The target is a PqqD family peptide modification chaperone from an unclassified Mesorhizobium, possibly a single domain of the full protein: MTAYLFNADKFAFEVFADEIVVLDITEGTYFALGGWVVEIWPALAARQPVELIADAISQRYGVSGGTIADELSGLVAKLKDEAILRDAEPTDEGMVLAGATGDFRPLSFEKHVDMQDLLTLDPIHDVDPQKGWPSY

The starting design is an 80-residue helical minibinder: SEFMEVLEEYKEMVAELREEIRKGSVSKEEEREKAEEIKEKAQEAIEMIRNDEELSKQEKIAYIAEIYIALIALPRAANQ

The predicted pose of the binder on its target:
């Protein structure tokens, strides 16, 4: 079975109700992952077999296993290209998925290379020279 | 530690506003005002974390990353 591991040396993530945000700690690039990945991200990021994840989602939503496997494979390819996930040995530990979060939504992947936009929440007052974090 | 109370309050402010945006129960003007309060709280928390003498470098980076991730997610709630 095929499994992956989150690259915690370079990235951080947080799971929100409707998306996952992944931050490159050193470069300030960030990614937004949407769709049913929210329900399975902790498993995918922690060496749970992708075949078991796909089976569980297929059963949950009544969507063909081939469709689920194709979506997951496409997302994983993008995550590997960005070094967010790497190949790993599958774990024997029991898989725990989050419950359904609503209607079935297809997977999505966004890459953002500039963090200035997320610090600009009031364009009327957009003159603060201290924007542009982080600074370590 | 002192920064943990500020960080917890910050996370609650973010979660509350994100939910209000998703439900459409906040005006654009209210959203901007609350987002500015959240940014000020984030700056307060980051300063306290940077100055905390008991945190390792790795712990500071992890907490600051958590703060930035929540800020990233906030404007995105309107697009969901």
């Amino acid at each position: 079975m095929t499994a992956y591991l989150f690259n915690a040396d370079k990235f951080a993530f947080e799971v929100f109700a409707d998306e996952i945000v992944v931050l490159d700690i050193t470069e300030g690039t960030y990614f937004a992952l949407g769709g049913w990945v929210v329900e399975i991200w902790p498993a995918l990021a922690a060496r749970q077999p992708v075949e078991l994840i796909a089976d569980a989602i297929s059963q949950r939503y009544g969507v063909s296993g081939g469709t689920i496997a194709d979506e997951l494979s496409g997302l994983v390819a993008k995550l590997k290209d960005e070094a967010i996930l790497r190949d790993a040995e599958p774990t024997d530990e029991g898989m725990v998925l989050a419950g359904a979060t609503g209607d079935f939504r297809p997977l999505s992947f966004e890459k953002h290379v500039d963090m200035q936009d997320l610090l600009t929440l009031d364009p009327i007052h957009d003159v603060d020279p201290q924007k542009g974090w982080p600074s370590y | 530690s002192e920064f943990m109370e500020v960080l917890e309050e910050y996370k609650e402010m973010v979660a509350e506003l994100r939910e209000e945006i998703r439900k459409g129960s906040v005006s654009k003007e209210e959203e901007r005002e609350k987002a500015e309060e959240i940014k000020e709280k984030a700056q307060e928390a980051i300063e306290m974390i940077r100055n905390d003498e008991e945190l390792s470098k790795q712990e500071k980076i992890a907490y600051i990353a958590e703060i930035y991730i929540a800020l990233i997610a906030l404007p995105r709630a309107a697009n969901q």

The site centers on target strands bearing the nonpolar Phe16, Val21, Leu23 and Tyr30, bordered by the acidic Glu14, Asp18, Glu19 and Glu110. The binder lays its third helix across them, with Ile69, Ile72 and Ala73 on the nonpolar patch, while its Arg18 and Arg76 form salt bridges at the edge.

All structures and binding changes here are computed, not measured in the lab. Each mutant is built from and compared with the template, the best design so far.

## Mutant 1: position 66

Serine in place of Glu66, in the third helix, leaves predicted binding about the same. The glutamate lies near the target's Glu14, so removing it might ease repulsion, but the mutant has no reliable pose in which to check. The template stays.

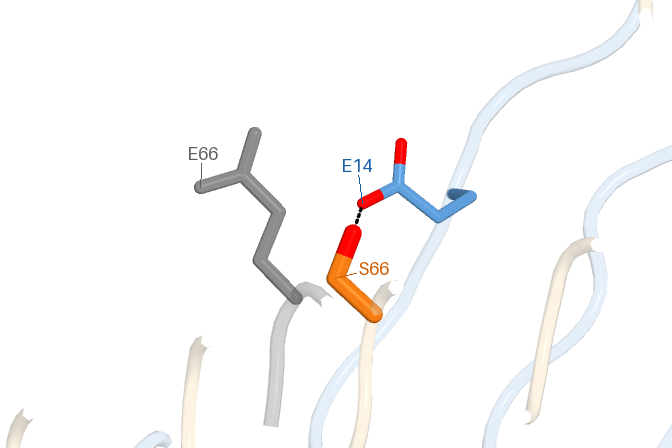
Serine in place of Glu66 near target Glu14, with the old side chain gray, the new one orange and the target blue. Each close-up shows one of several predicted models, with close polar atoms joined by dashes; the description keeps to bonds found in a majority of the models.

## Mutant 2: positions 18, 46, 68 and 76

Glutamines replace Arg18 and Arg76, alanine replaces Ile46 and phenylalanine replaces Tyr68. The mutant ranks worse and is dropped. In the template, Arg18 pairs with target Asp18 and Glu19, Arg76 pairs with Glu19 and Glu110, and Tyr68 rests against Met115, Trp133 and Pro134. Neutral glutamine cannot form salt bridges, a plausible cost, though the new pose is uncertain and no mutation is tested alone.

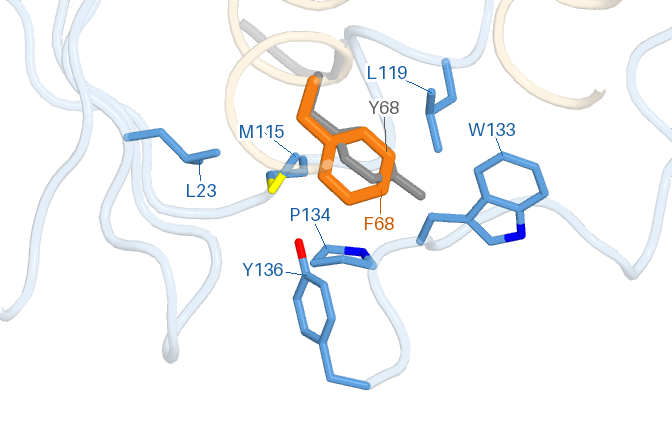
Phenylalanine in place of Tyr68, overlaid on the template's pose, with target Met115, Trp133 and Pro134.

## Mutant 3: positions 50, 65, 73 and 74

Phenylalanines in place of Arg50 and Leu74, arginine in place of Ala65 and glutamate in place of Ala73 are together predicted to weaken binding. Both alanines face nonpolar target residues: Ala65 grazes Ala12 and Leu23, and Ala73 meets Phe16. Long, charged side chains may fit poorly there, but no dependable pose confirms it. None is kept.

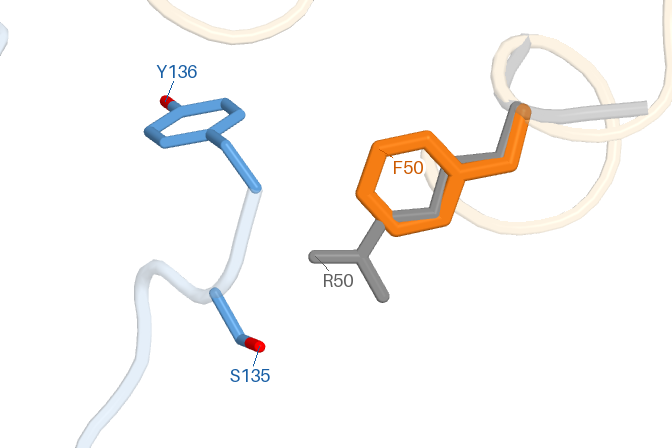
Phenylalanine in place of Arg50, overlaid on the template's pose, near target Ser135 and Tyr136.

## Mutant 4: position 61

With leucine in place of Ile61, the design ranks about level with the template, which stands. The isoleucine, early in the third helix, lies against target Ile25 and Tyr136. Leucine has the same size and greasy character, so it may serve equally well, although its contacts cannot be modelled with confidence.

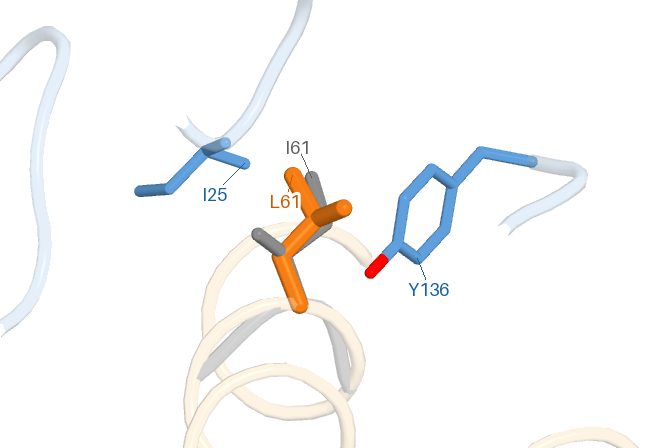
Leucine in place of Ile61, overlaid on the template's pose, beside target Ile25 and Tyr136.

## Mutant 5: position 62

Glutamine in place of Ala62 comes out ahead in the prediction and enters the template. The alanine has no lasting contact, whereas the longer glutamine just reaches target Ala8, Ala12 and Ile25. Elsewhere, binder Lys11 gains a salt bridge to Glu14 and Lys57 meets Tyr136, while Ile72 loses Leu118. The benefit may come from this wider settling as much as from the glutamine itself.

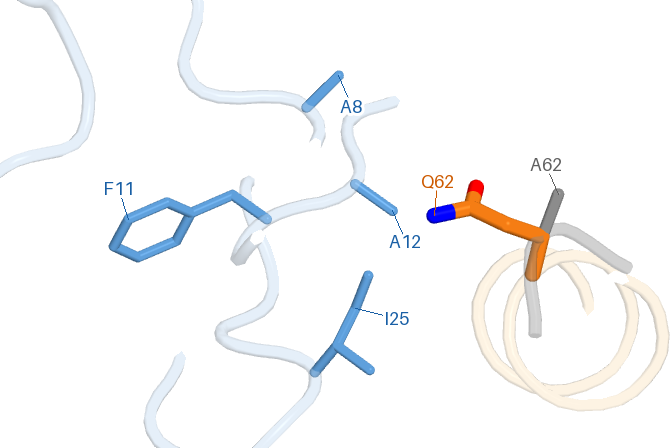
Glutamine in place of Ala62, with target Ala8, Phe11, Ala12 and Ile25.

## Mutant 6: positions 64, 65, 68 and 73

This mutant has methionine in place of Ile64, glutamine in place of Ala65 and glutamates in place of Tyr68 and Ala73. It scores far below the template and is discarded. Before the change, Ile64 contacts target Tyr136, Tyr68 touches Trp133 and hydrogen-bonds to Asp122, and both alanines face nonpolar residues. Adding negative charge against an acidic target is a likely problem, but the mutant's placement is too uncertain to tell.

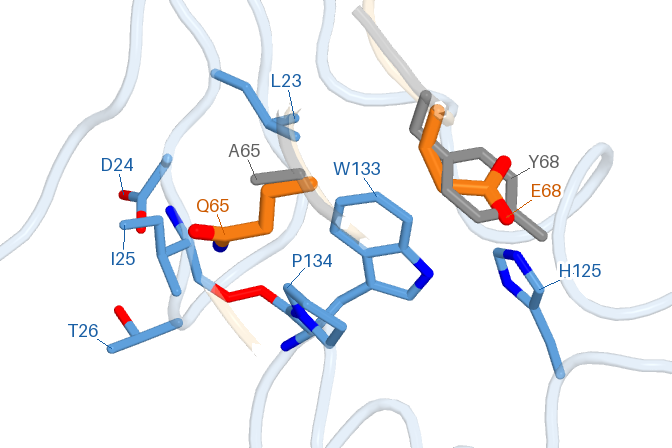
Glutamate in place of Tyr68 and glutamine in place of Ala65, overlaid on the template's pose, with target residues including Leu23, Ile25 and Trp133.

## Mutant 7: position 75

Glutamine in place of Pro75 is expected to enhance affinity, and it is carried forward. In the template the proline has no stable contact, while glutamine lies against target Leu118. Binder Arg76 also picks up Tyr30, and Lys60 picks up Tyr136. Proline lacks the backbone hydrogen that a helix needs for bonding, so replacing it may also steady the end of the third helix.

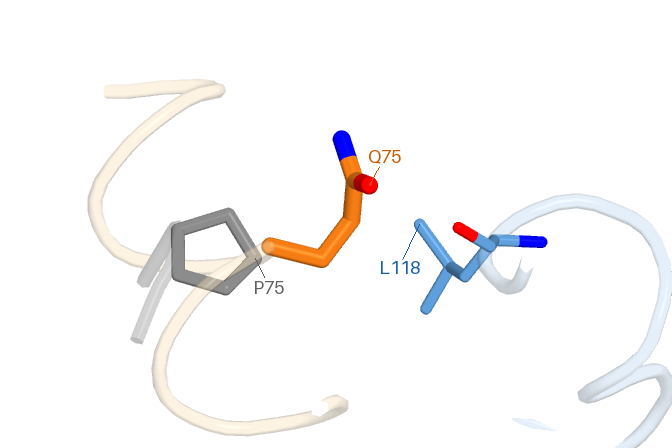
Glutamine in place of Pro75, next to target Leu118.

## Mutant 8: position 66 again

Serine in place of Glu66, now alongside Gln62 and Gln75, ranks better and is adopted. The glutamate has no persistent contact here, and serine only brushes target Glu14. Binder Tyr68 gains contact with Asp122 and Arg76 with Ala32, while Lys60 loses Tyr136. A small, neutral residue should suit an acidic neighbor, but the same mutation makes no predicted difference in mutant 1, so its value seems to depend on the surrounding design.

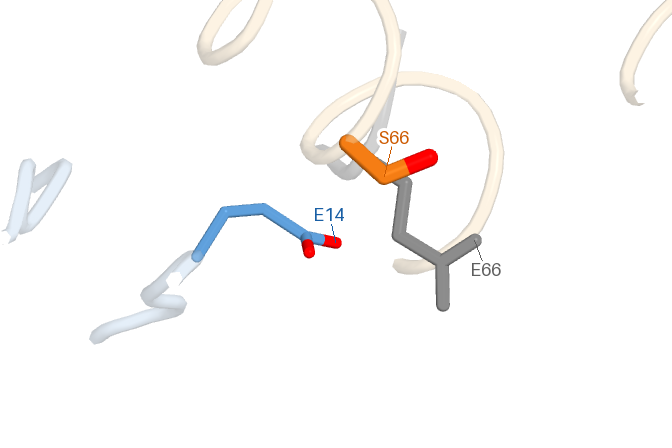
Serine in place of Glu66, beside target Glu14.

## Mutant 9: positions 18, 65, 73 and 75

Glutamine replaces Arg18, arginine replaces Ala65, isoleucine replaces Ala73 and glutamate replaces Gln75. Predicted binding weakens sharply, so the template holds. The mutant gives up the arginine that pairs with target Asp18 and Glu19, puts a charge near Leu118, and enlarges both alanines. Even nonpolar isoleucine may be too bulky against Phe16, though without a trustworthy pose the causes cannot be separated.

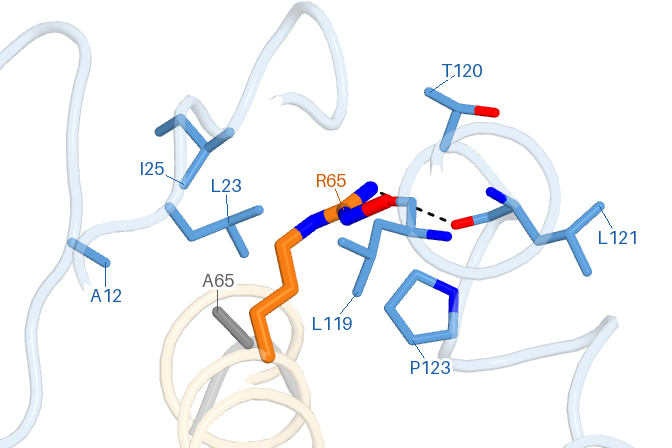
Arginine in place of Ala65, with target residues including Ala12, Leu23 and Ile25.

## Mutant 10: positions 15, 43 and 68

Asparagine in place of Ala15, arginine in place of Gln43 and lysine in place of Tyr68 together score above the template, and all are kept. Asn15, in the first helix, makes a new, light contact with target Phe16. In the second helix, Arg43 lies against Pro123, where glutamine only skims Leu121. Ser66 now hydrogen-bonds to Glu14.

Position 68 actually loses contact: tyrosine nestles against Leu119 and Leu121 through Pro123, with hydrogen bonds to the target backbone, whereas lysine just grazes Leu23. Added positive charge may suit this acidic target, but the contacts do not fully explain the result.

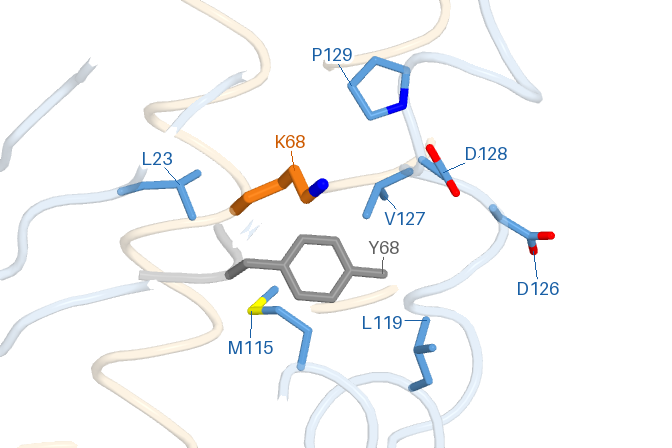
Lysine in place of Tyr68, with target residues including Leu23, Leu119, Asp126 and Asp128.

## Mutant 11: position 30

Glycine in place of Glu30 is predicted to leave affinity essentially unchanged and is not retained. Neither residue makes regular contact with the target from this spot in the second helix. The pose shifts, bringing binder Ser66 against Glu14 and Lys68 against Ile124, with no apparent benefit.

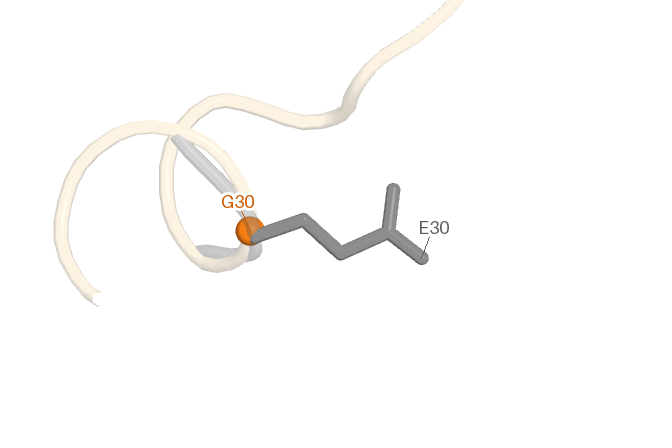
Glycine in place of Glu30, with the old binder overlaid on the new pose and no target residue close enough to draw.

## Mutant 12: positions 36, 66, 72 and 75

With methionine in place of Glu36, glycine in place of Ser66, alanine in place of Ile72 and asparagine in place of Gln75, the design comes out far behind in the prediction and is set aside. Ile72 spans target Val21, Tyr30 and Leu118, but alanine reaches only Tyr30. Glycine loses the hydrogen bond to Glu14, and binder Lys11 loses its salt bridge there as the pose moves.

Asn75 still meets Leu118, Arg76 gains a hydrogen bond to His112, and position 36 stays out of contact. The thinner nonpolar core and the lost bonds to Glu14 are the likeliest costs.

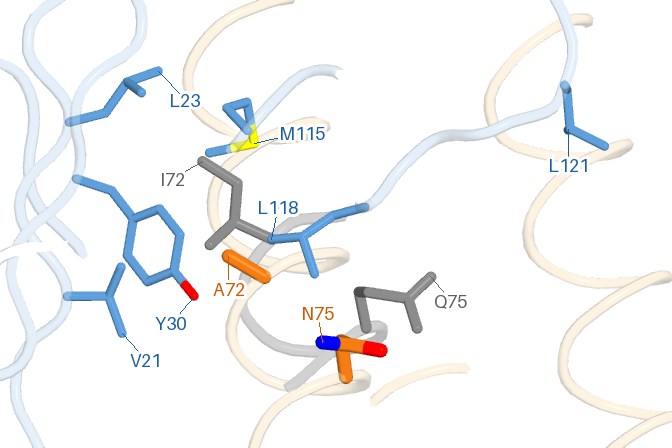
Alanine in place of Ile72 and asparagine in place of Gln75, with target residues including Val21, Tyr30 and Leu118.

## Mutant 13: positions 2, 11, 54 and 67

Tyrosine replaces Glu2, phenylalanine replaces Lys11, glycine replaces Glu54 and valine replaces Ile67. The combination is predicted to strengthen binding and becomes the template. Only position 11, in the first helix, touches the target, trading a salt bridge with Glu14 for a ring lying against Glu14 and Phe16. The pose adjusts, Ser66 moves against Glu14, and Gln62 hydrogen-bonds to the backbone of the target's own Phe11. Covering more nonpolar surface could explain the gain, though removing two negative charges may also contribute.

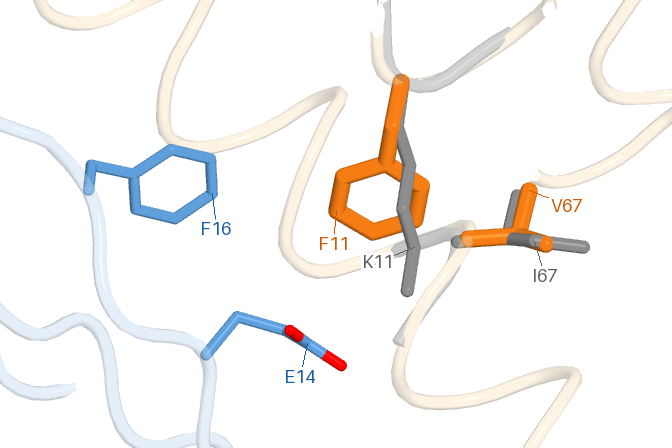
Phenylalanine in place of Lys11 and valine in place of Ile67, with the old binder overlaid on the new pose and target Glu14 and Phe16 shown.

## Mutant 14: position 50

Tyrosine in place of Arg50 ranks about the same, so arginine stays. From the second helix, Arg50 lies against target Tyr136 and hydrogen-bonds to its backbone. The new tyrosine meets Pro134 instead, and in the shifted pose binder Ile72 loses Met115 and Gln75 loses Leu118. These peripheral contacts appear to matter little.

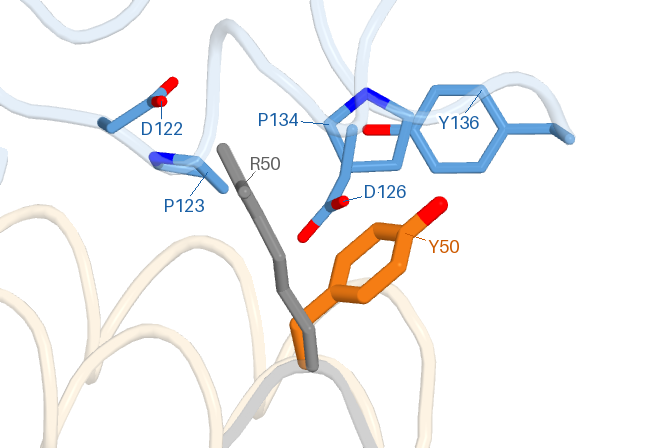
Tyrosine in place of Arg50, with target residues including Pro134 and Tyr136.

## Mutant 15: position 50 again

Leucine in place of Arg50 also scores level with the template and is not taken up. It gives up the contact with target Tyr136 and finds no lasting replacement, while binder Arg43 meets Pro123 and Ile46 meets Ile124. The arginine's hydrogen bond looks dispensable, perhaps because the target's chain end is mobile.

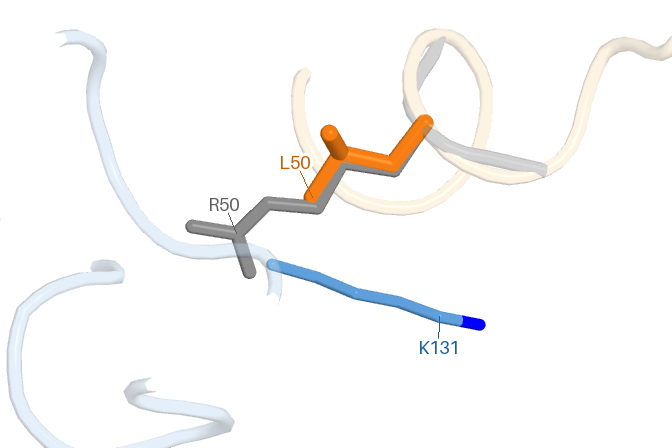
Leucine in place of Arg50 near target Lys131, with the old binder overlaid on the new pose.

## Mutant 16: positions 5, 26, 50 and 57

Arginine in place of Glu5, isoleucine in place of Val26 and glutamates in place of Arg50 and Lys57 bring no clear change in predicted affinity. The template is unchanged. Of the original residues only Arg50 contacts the target, and none of the replacements does. The pose shifts and Ile72 loses target Met115, but added negative charge seems tolerable this far from the core.

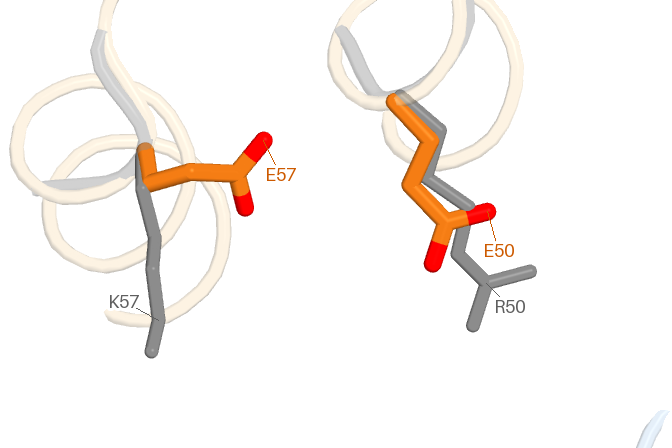
Glutamates in place of Arg50 and Lys57, with the old binder overlaid on the new pose and no target residue close enough to draw.

## The resulting design

The best design is mutant 13, which also carries the mutations from mutants 5, 7, 8 and 10. It ranks far better than the start, and its predicted interface is confident.

Its sequence is: SYFMEVLEEYFEMVNELREEIRKGSVSKEEEREKAEEIKEKAREAIEMIRNDEGLSKQEKIQYIASVKIALIALQRAANQ

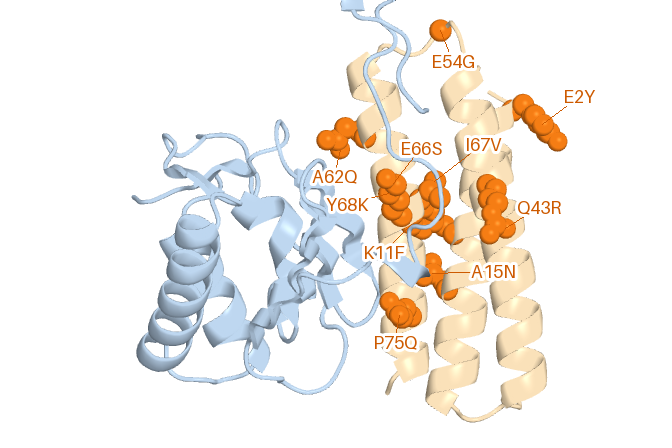
The final complex, with the target pale blue, the binder pale orange and side chains that differ from the start as orange spheres.

## What this target wants

The predictions favor a third helix with a nonpolar face. Binder Ile69, never mutated here, covers target Ala12, Phe13, Glu14, Phe16, Val21 and Leu23, while Ile72 covers Val21, Tyr30 and Met115. Small residues look safest at binder positions 65 and 73: every mutant that enlarges them ranks worse, though always with other mutations present.

Around that core, the predictions favor Arg18 facing target Asp18 and Glu19, and Arg76 facing Glu19 and Glu110. Neutral polar residues fill out the rim, with Gln62 bonding to the backbone of target Ala8 and Phe11, Ser66 bonding to Glu14, and Gln75 beside Leu118. Phenylalanine at binder position 11 and lysine at 68 each belong to an improved combination, while position 50 accepts very different side chains.

The changes to avoid, judging mostly from combined mutations, are shrinking Ile72, neutralizing Arg18 or Arg76, leaving proline at 75, and placing glutamate on the third helix's contact face.